Scientist: The target is the bacterial ribonuclease VapC: MRRLVIDTNIYIDWFNAGRHEEILFAREGIKHLSAVVLMELRAGAFGVRDRRLVQRVESAFAKAGRILLPSRAVFVEAGEVLRQLQVKRGFHLETSHSIVNDVLIALSARSIGATVVTQNERHYRAIESIRAFQLVVVDSP

The starting binder is a nanobody: QLQLVESGGGLVQAGGSMRLSCAASRNIADEWVGWHRQAPGKQRELVAKIGYSGTDYADSVKGRFTISRDNTKNTVYLQMNSLKVEDTAVYYCAAFDIDDLEFYWGQGTQVTVSS

The predicted pose of the binder on its target:
């Protein structure tokens, strides 16, 4: 059965507009919640309802044993990928802040053979060009 | 485990109106709840959905159908006006249960629009 790691903006689109239910909740895949995605969801949850939703999502994935933490090895490899993104692809960490989190998400997913599902084609294709991982890109709303 | 039960379907003449109800086994105010329909030989399609603060409709029903809810009764409604023969289908209520990470469907209610 296919393992999936769903990027942050897909959860946000579901919370706000009910989009991507066929991806988030497909029975054919085993979803893992990246701890980096969870961090981003918590950081963006300003209202009481949004905080409640993020807590419910965290609790469900924790109960299922499917919260994915980046290992030490993932952090070390992420440093090298970020270096190469700056040298080979012209990224500047001062102006491309979200790329750091995307690298951690991609390499965490790679470490368990999971597919990343995302709306951010530019970032994840750039990462893929340096370190291969499985990627599905979906349209932005 | 979330349970959804549809009611209110039946036979109606074209141009008529009908109201469907979807009763949930618990509070669903945080969930997106959708009405879907499946005509014979066709794939199931989203008709309307309602969330905490918003609604959305398929183009084919805009202006004719209205989704609403009463959270004190854990019930979502679909008011269908100006019904057409092509609205004939089994109508299903569906919602994703955040706590289970599972999508739940009702058993469906038949709507038949006669010319």
């Amino acid at each position: 059965m296919r393992r999936l790691v769903i990027d942050t903006n897909i959860y946000i689109d579901w919370f706000n507009a009910g989009r991507h239910e066929e991806i988030l909740f497909a029975r054919e895949g085993i979803k893992h919640l990246s701890a980096v995605v969870l961090m981003e969801l918590r950081a963006g949850a300003f209202g009481v309802r949004d905080r409640r939703l993020v807590q419910r999502v965290e609790s469900a994935f924790a109960k299922a044993g499917r919260i994915l933490l980046p290992s030490r090895a993932v952090f070390v490899e992420a440093g090298e990928v970020l270096r190469q993104l700056q040298v080979k692809r012209g990224f500047h960490l001062e102006t491309s802040h979200s790329i750091v989190n995307d690298v951690l998400i991609a390499l965490s997913a790679r470490s368990i053979g999971a597919t990343v599902v995302t709306q951010n084609e530019r970032h994840y294709r750039a990462i893929e060009s340096i370190r291969a991982f499985q990627l599905v890109v979906v349209d932005s709303p | 485990q979330l349970q959804l039960v549809e009611s209110g379907g039946g036979l109606v003449q074209a141009g008529g109106s009908m109201r469907l109800s979807c009763a949930a086994s618990r509070n669903i105010a945080d969930e997106w709840v959708g009405w879907h329909r499946q005509a014979p030989g066709k794939q199931r399609e989203l008709v309307a959905k309602i969330g905490y603060s918003g609604t959305d409709y398929a183009d084919s029903v805009k202006g004719r159908f209205t989704i609403s809810r009463d959270n004190t009764k854990n019930t979502v409604y679909l008011q269908m006006n100006s019904l057409k023969v092509e609205d004939t289908a089994v109508y299903y209520c569906a919602a994703f249960d955040i706590d289970d990470l599972e999508f739940y469907w009702g058993q469906g209610t038949q709507v038949t629009v006669s010319s």

Where does it sit?

Colleague: On a mostly helical surface, where the target's hydrophobic W14, F25, V57 and F61 lie alongside its positively charged R49, R52 and R56. All the structures and binding effects here are computed predictions, not laboratory measurements.

Scientist: The first trial is F96Y+L101F, in the binder's CDR3 loop. Is it predicted to strengthen or weaken binding?

Colleague: To strengthen it, so this becomes the running best. Y96 keeps the contacts with target W14 and F25 and adds E21. Where leucine touched target A60 and F61, the larger F101 also reaches Y11, L24, F25, K31 and V57. The ring plausibly fills this largely hydrophobic patch better, though the trial cannot apportion credit between the substitutions.

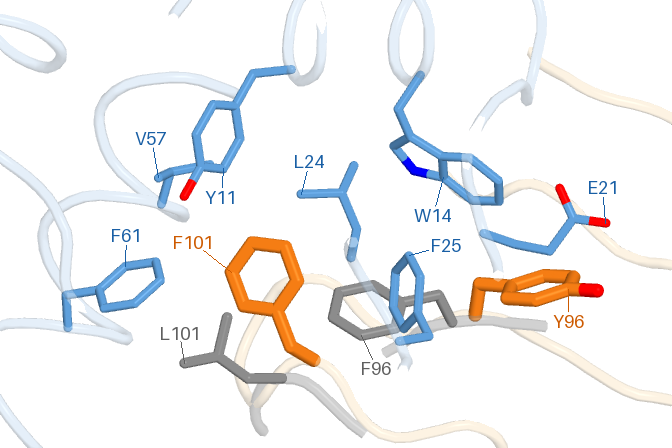
F96Y+L101F, with old side chains in gray, new ones in orange, and target Y11, W14, E21, L24, F25, V57 and F61 in blue. Each close-up shows one of several predicted models, with close polar atoms joined by dashes; a bond that most other predictions lack is treated as absent in the text.

Scientist: Does D99V, in the same loop, do anything to binding at all?

Colleague: Yes, it is predicted to weaken it greatly. Aspartate forms a salt bridge with target R56, whereas valine only rests against it. That arginine probably needs a polar partner here.

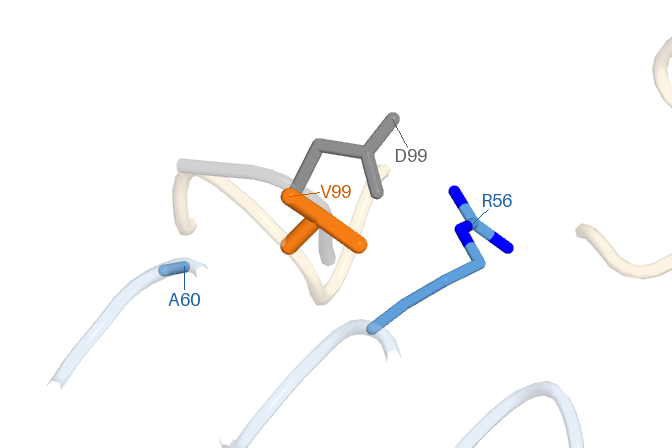
D99V beside target R56 and A60.

Scientist: Give a verdict on I98T+F101L, both in CDR3: tighter, looser or the same?

Colleague: Much looser, by prediction. In the running best, I98 lies against target L53 and R56, and F101 covers the hydrophobic patch. The variant cannot be placed reliably, so its contacts are unknown. Both substitutions remove nonpolar surface, and either could be responsible.

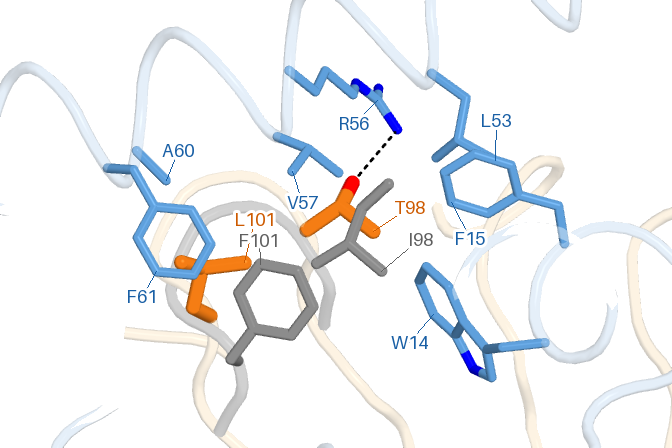
I98T+F101L among target W14, L53, R56, V57 and F61.

Scientist: Verdict on D99N?

Colleague: Neutral in the prediction, so D99 stays. A hydrogen bond to target R56 replaces the salt bridge, and binder D30 gains a bridge to that arginine. Taken with the valine result, this suggests that polarity matters more than charge at position 99.

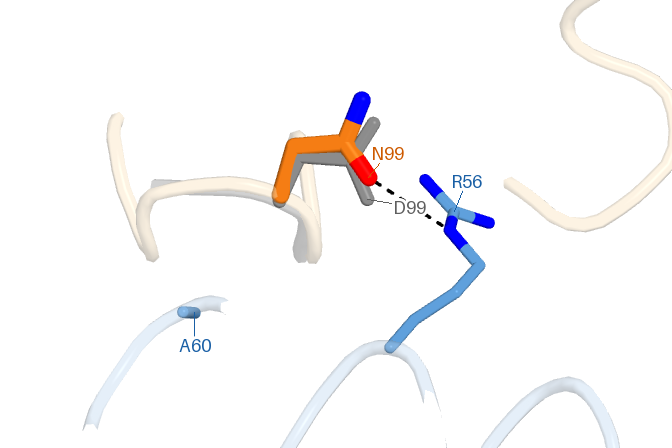
D99N beside target R56 and A60.

Scientist: Is D97V expected to strengthen or weaken binding?

Colleague: To weaken it. This CDR3 aspartate also forms a salt bridge with target R56, while valine only grazes R56 and F25. The neighbouring binder I98 trades target L53 and R56 for F25 and V57, so the bridge may help position the loop.

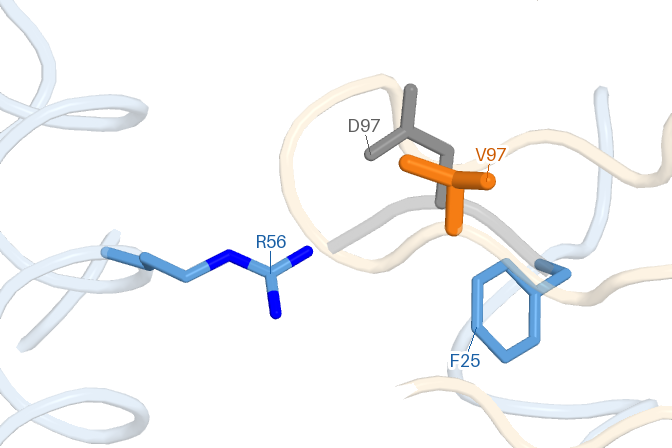
D97V with target F25 and R56.

Scientist: Does F101K have any effect?

Colleague: Yes, predicted binding falls sharply, and no dependable bound arrangement emerges. Phenylalanine nestles among target Y11, L24, F25, V57 and F61, where burying a charged lysine would probably be costly.

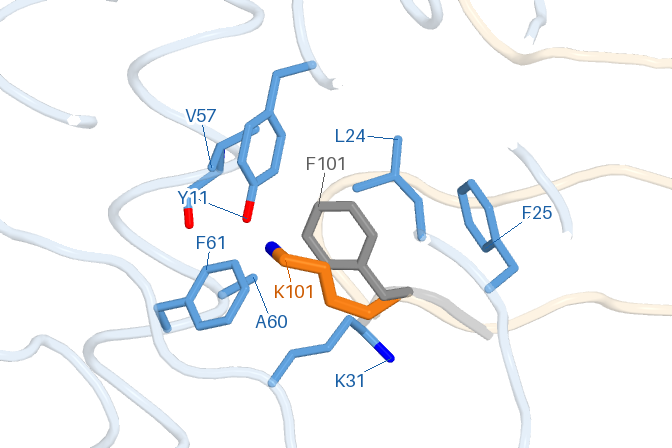
F101K laid onto the earlier design's pose, amid target Y11, L24, F25, V57 and F61.

Scientist: And F101A: tighter, looser or the same?

Colleague: Predicted to be far looser, again with no trustworthy placement. Alanine is nonpolar but presumably too short to span the patch that the ring covers, so avoiding charge seems insufficient.

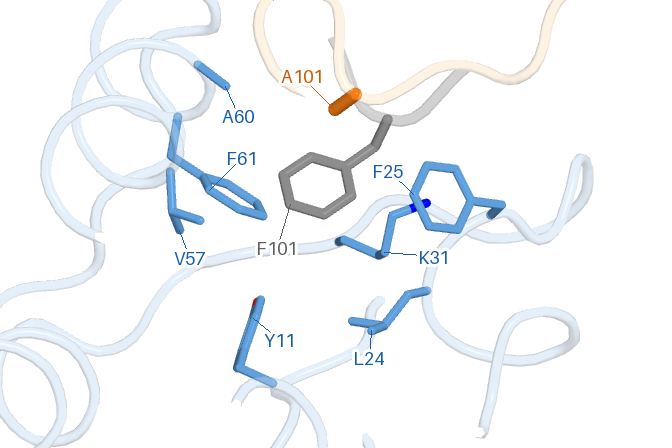
F101A laid onto the earlier design's pose, amid target Y11, L24, F25, V57 and F61.

Scientist: What is the verdict on E31Q, in CDR1?

Colleague: Strongly detrimental to predicted binding. Glutamate makes a salt bridge with target R56, which the similarly sized but uncharged glutamine hardly contacts. A new bridge between binder K49 and target E21 does not compensate. Here the negative charge appears important.

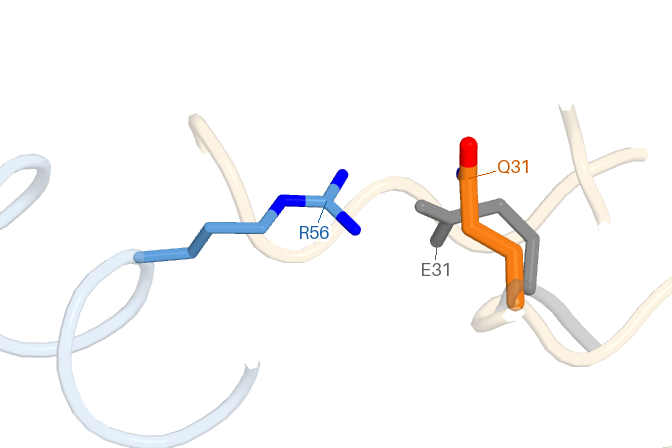
E31Q next to target R56.

Scientist: Is E31D predicted to strengthen or weaken binding?

Colleague: To strengthen it, and D31 joins the running best. Aspartate keeps the salt bridge to target R56 with a shorter side chain. Having less flexibility to lose might help, but the contacts themselves do not explain the gain.

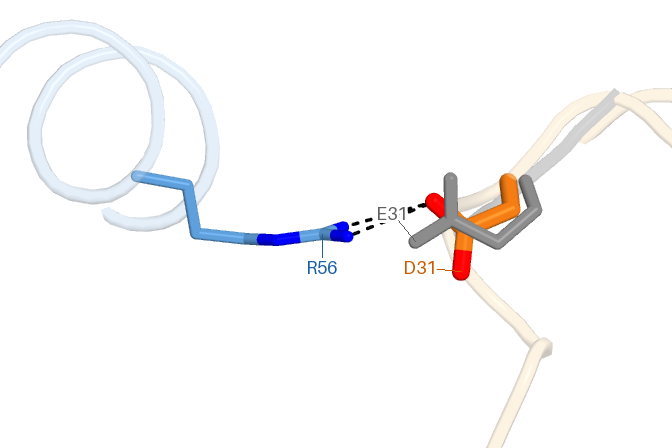
E31D next to target R56.

Scientist: Does the reversion Y96F change anything?

Colleague: Yes, computed binding is much weaker. The ring still meets target W14 and F25 but exchanges E21 for L24, while binder F101 loses target L24 and V57. This isolates the tyrosine hydroxyl, which may suit the polar edge near target E21 and keep both binder rings well seated.

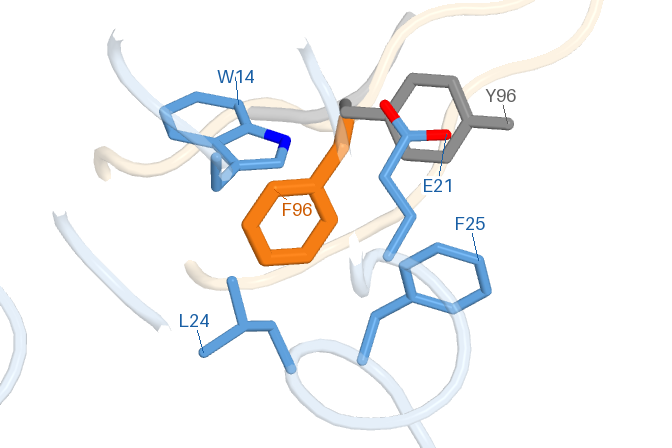
Y96F with target W14, E21, L24 and F25.

Scientist: Tighter, looser or the same for I98S+E102V, in CDR3?

Colleague: Far looser in the prediction, with no reliable docking. Beforehand, I98 contacts target F25, L53 and R56, while E102 only brushes F25. Losing isoleucine's nonpolar bulk is a plausible cause, but neither substitution is tested alone.

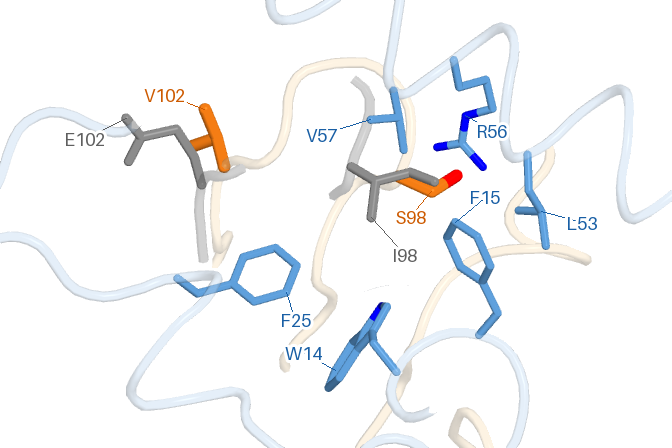
I98S+E102V laid onto the earlier design's pose, near target W14, F25, L53 and R56.

Scientist: Verdict on W32I+D99V?

Colleague: Predicted to be highly detrimental, and the bound position is uncertain. In the running best, W32 of CDR1 hydrogen-bonds to the backbone of target W14 and F15 and lies against W14, A17 and G18. Isoleucine has neither its broad ring nor its side-chain donor. However, D99V, which removes a bridge to target R56, is already very damaging alone, so the cost of W32I is unknown.

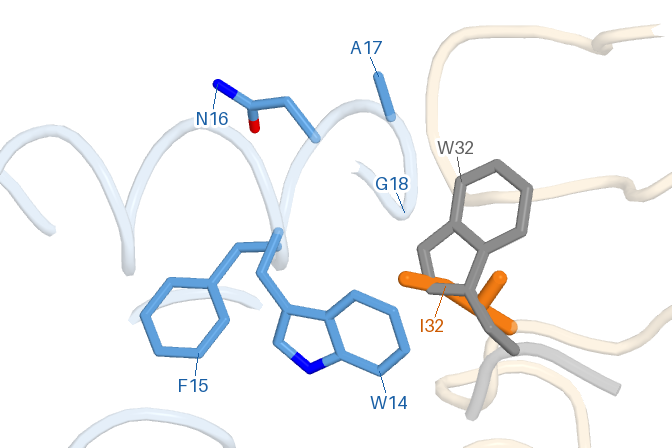
W32I with target W14, F15, N16, A17 and G18.

Scientist: Should we expect Y96I to strengthen or weaken binding?

Colleague: To weaken it greatly. Isoleucine touches target W14, E21 and F25 just as tyrosine does, so those contacts do not account for the drop. As with Y96F, binder F101 loses target L24 and binder I98 loses target L53. Perhaps seating the loop takes both ring and hydroxyl.

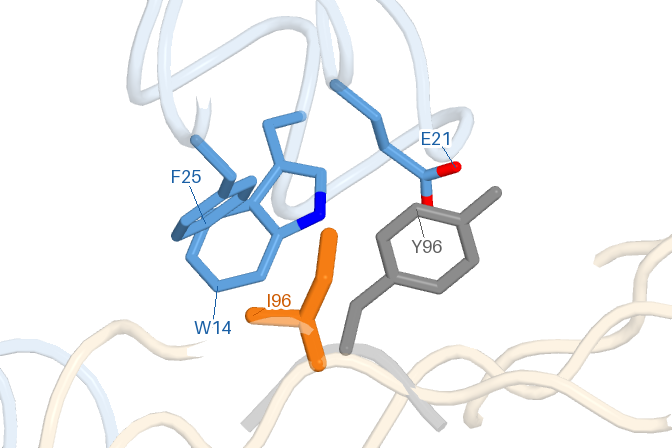
Y96I with target W14, E21 and F25.

Scientist: Does F103V, near the end of CDR3, do anything?

Colleague: Yes, it strengthens predicted binding and is carried forward. In the running best, F103 only skims target F25. Valine settles against it, and binder F101 regains a contact with target K31. The smaller hydrophobic side chain may fit this edge more easily.

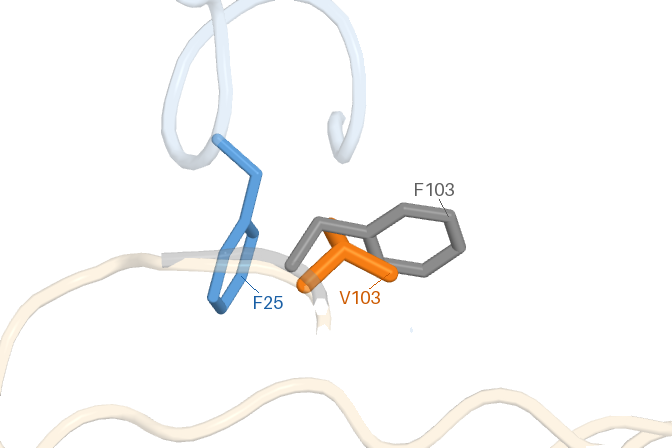
F103V beside target F25.

Scientist: Give a verdict on D30L, in CDR1: tighter, looser or the same?

Colleague: About the same, as computed, so D30 stays. Aspartate forms salt bridges with target R49 and R52 and touches L53, while leucine simply leans on the two arginines. The new packing may offset the lost bridges, or they may contribute little.

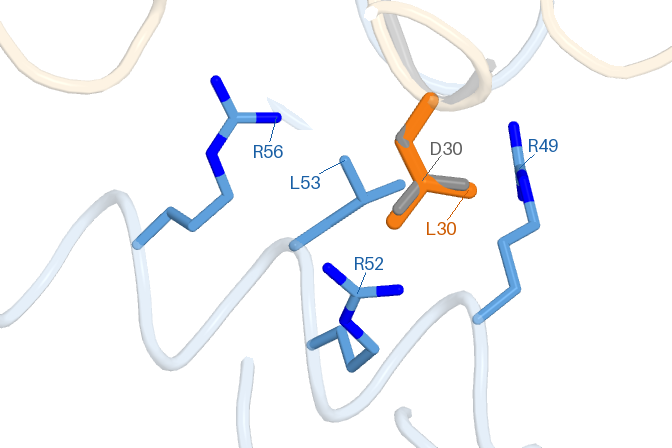
D30L with target R49, R52, L53 and R56.

Scientist: Which design is best overall?

Colleague: E31D+F96Y+L101F+F103V, which has a confidently modelled interface and is predicted to bind far better than the start: QLQLVESGGGLVQAGGSMRLSCAASRNIADDWVGWHRQAPGKQRELVAKIGYSGTDYADSVKGRFTISRDNTKNTVYLQMNSLKVEDTAVYYCAAYDIDDFEVYWGQGTQVTVSS

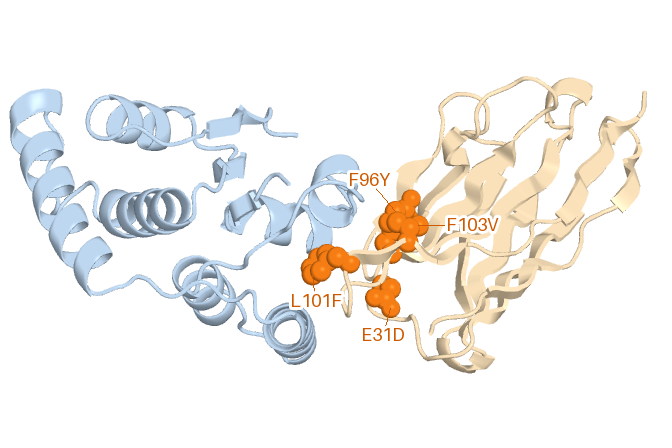
The whole final complex, with the target in pale blue, the binder in pale orange and the side chains that differ from the start as orange spheres.

Scientist: So what does this target want from a binder?

Colleague: The predictions favor aromatic rings on its hydrophobic patch: phenylalanine at binder position 101, and specifically tyrosine at 96, against target W14, E21 and F25. At binder position 103, compact valine does better than phenylalanine.

They also favor polar partners around target R56. Binder position 31 prefers an acid, aspartate over glutamate, 97 prefers aspartate to valine, and 99 accepts aspartate or asparagine. Position 30 is more permissive, taking aspartate or leucine. Binder W32 and I98 look worth keeping, though that rests on contacts and paired substitutions.

The changes to avoid, on these predictions, are alanine or lysine at 101, phenylalanine or isoleucine at 96, loss of the charge at 31, and valine in place of the aspartates at 97 or 99.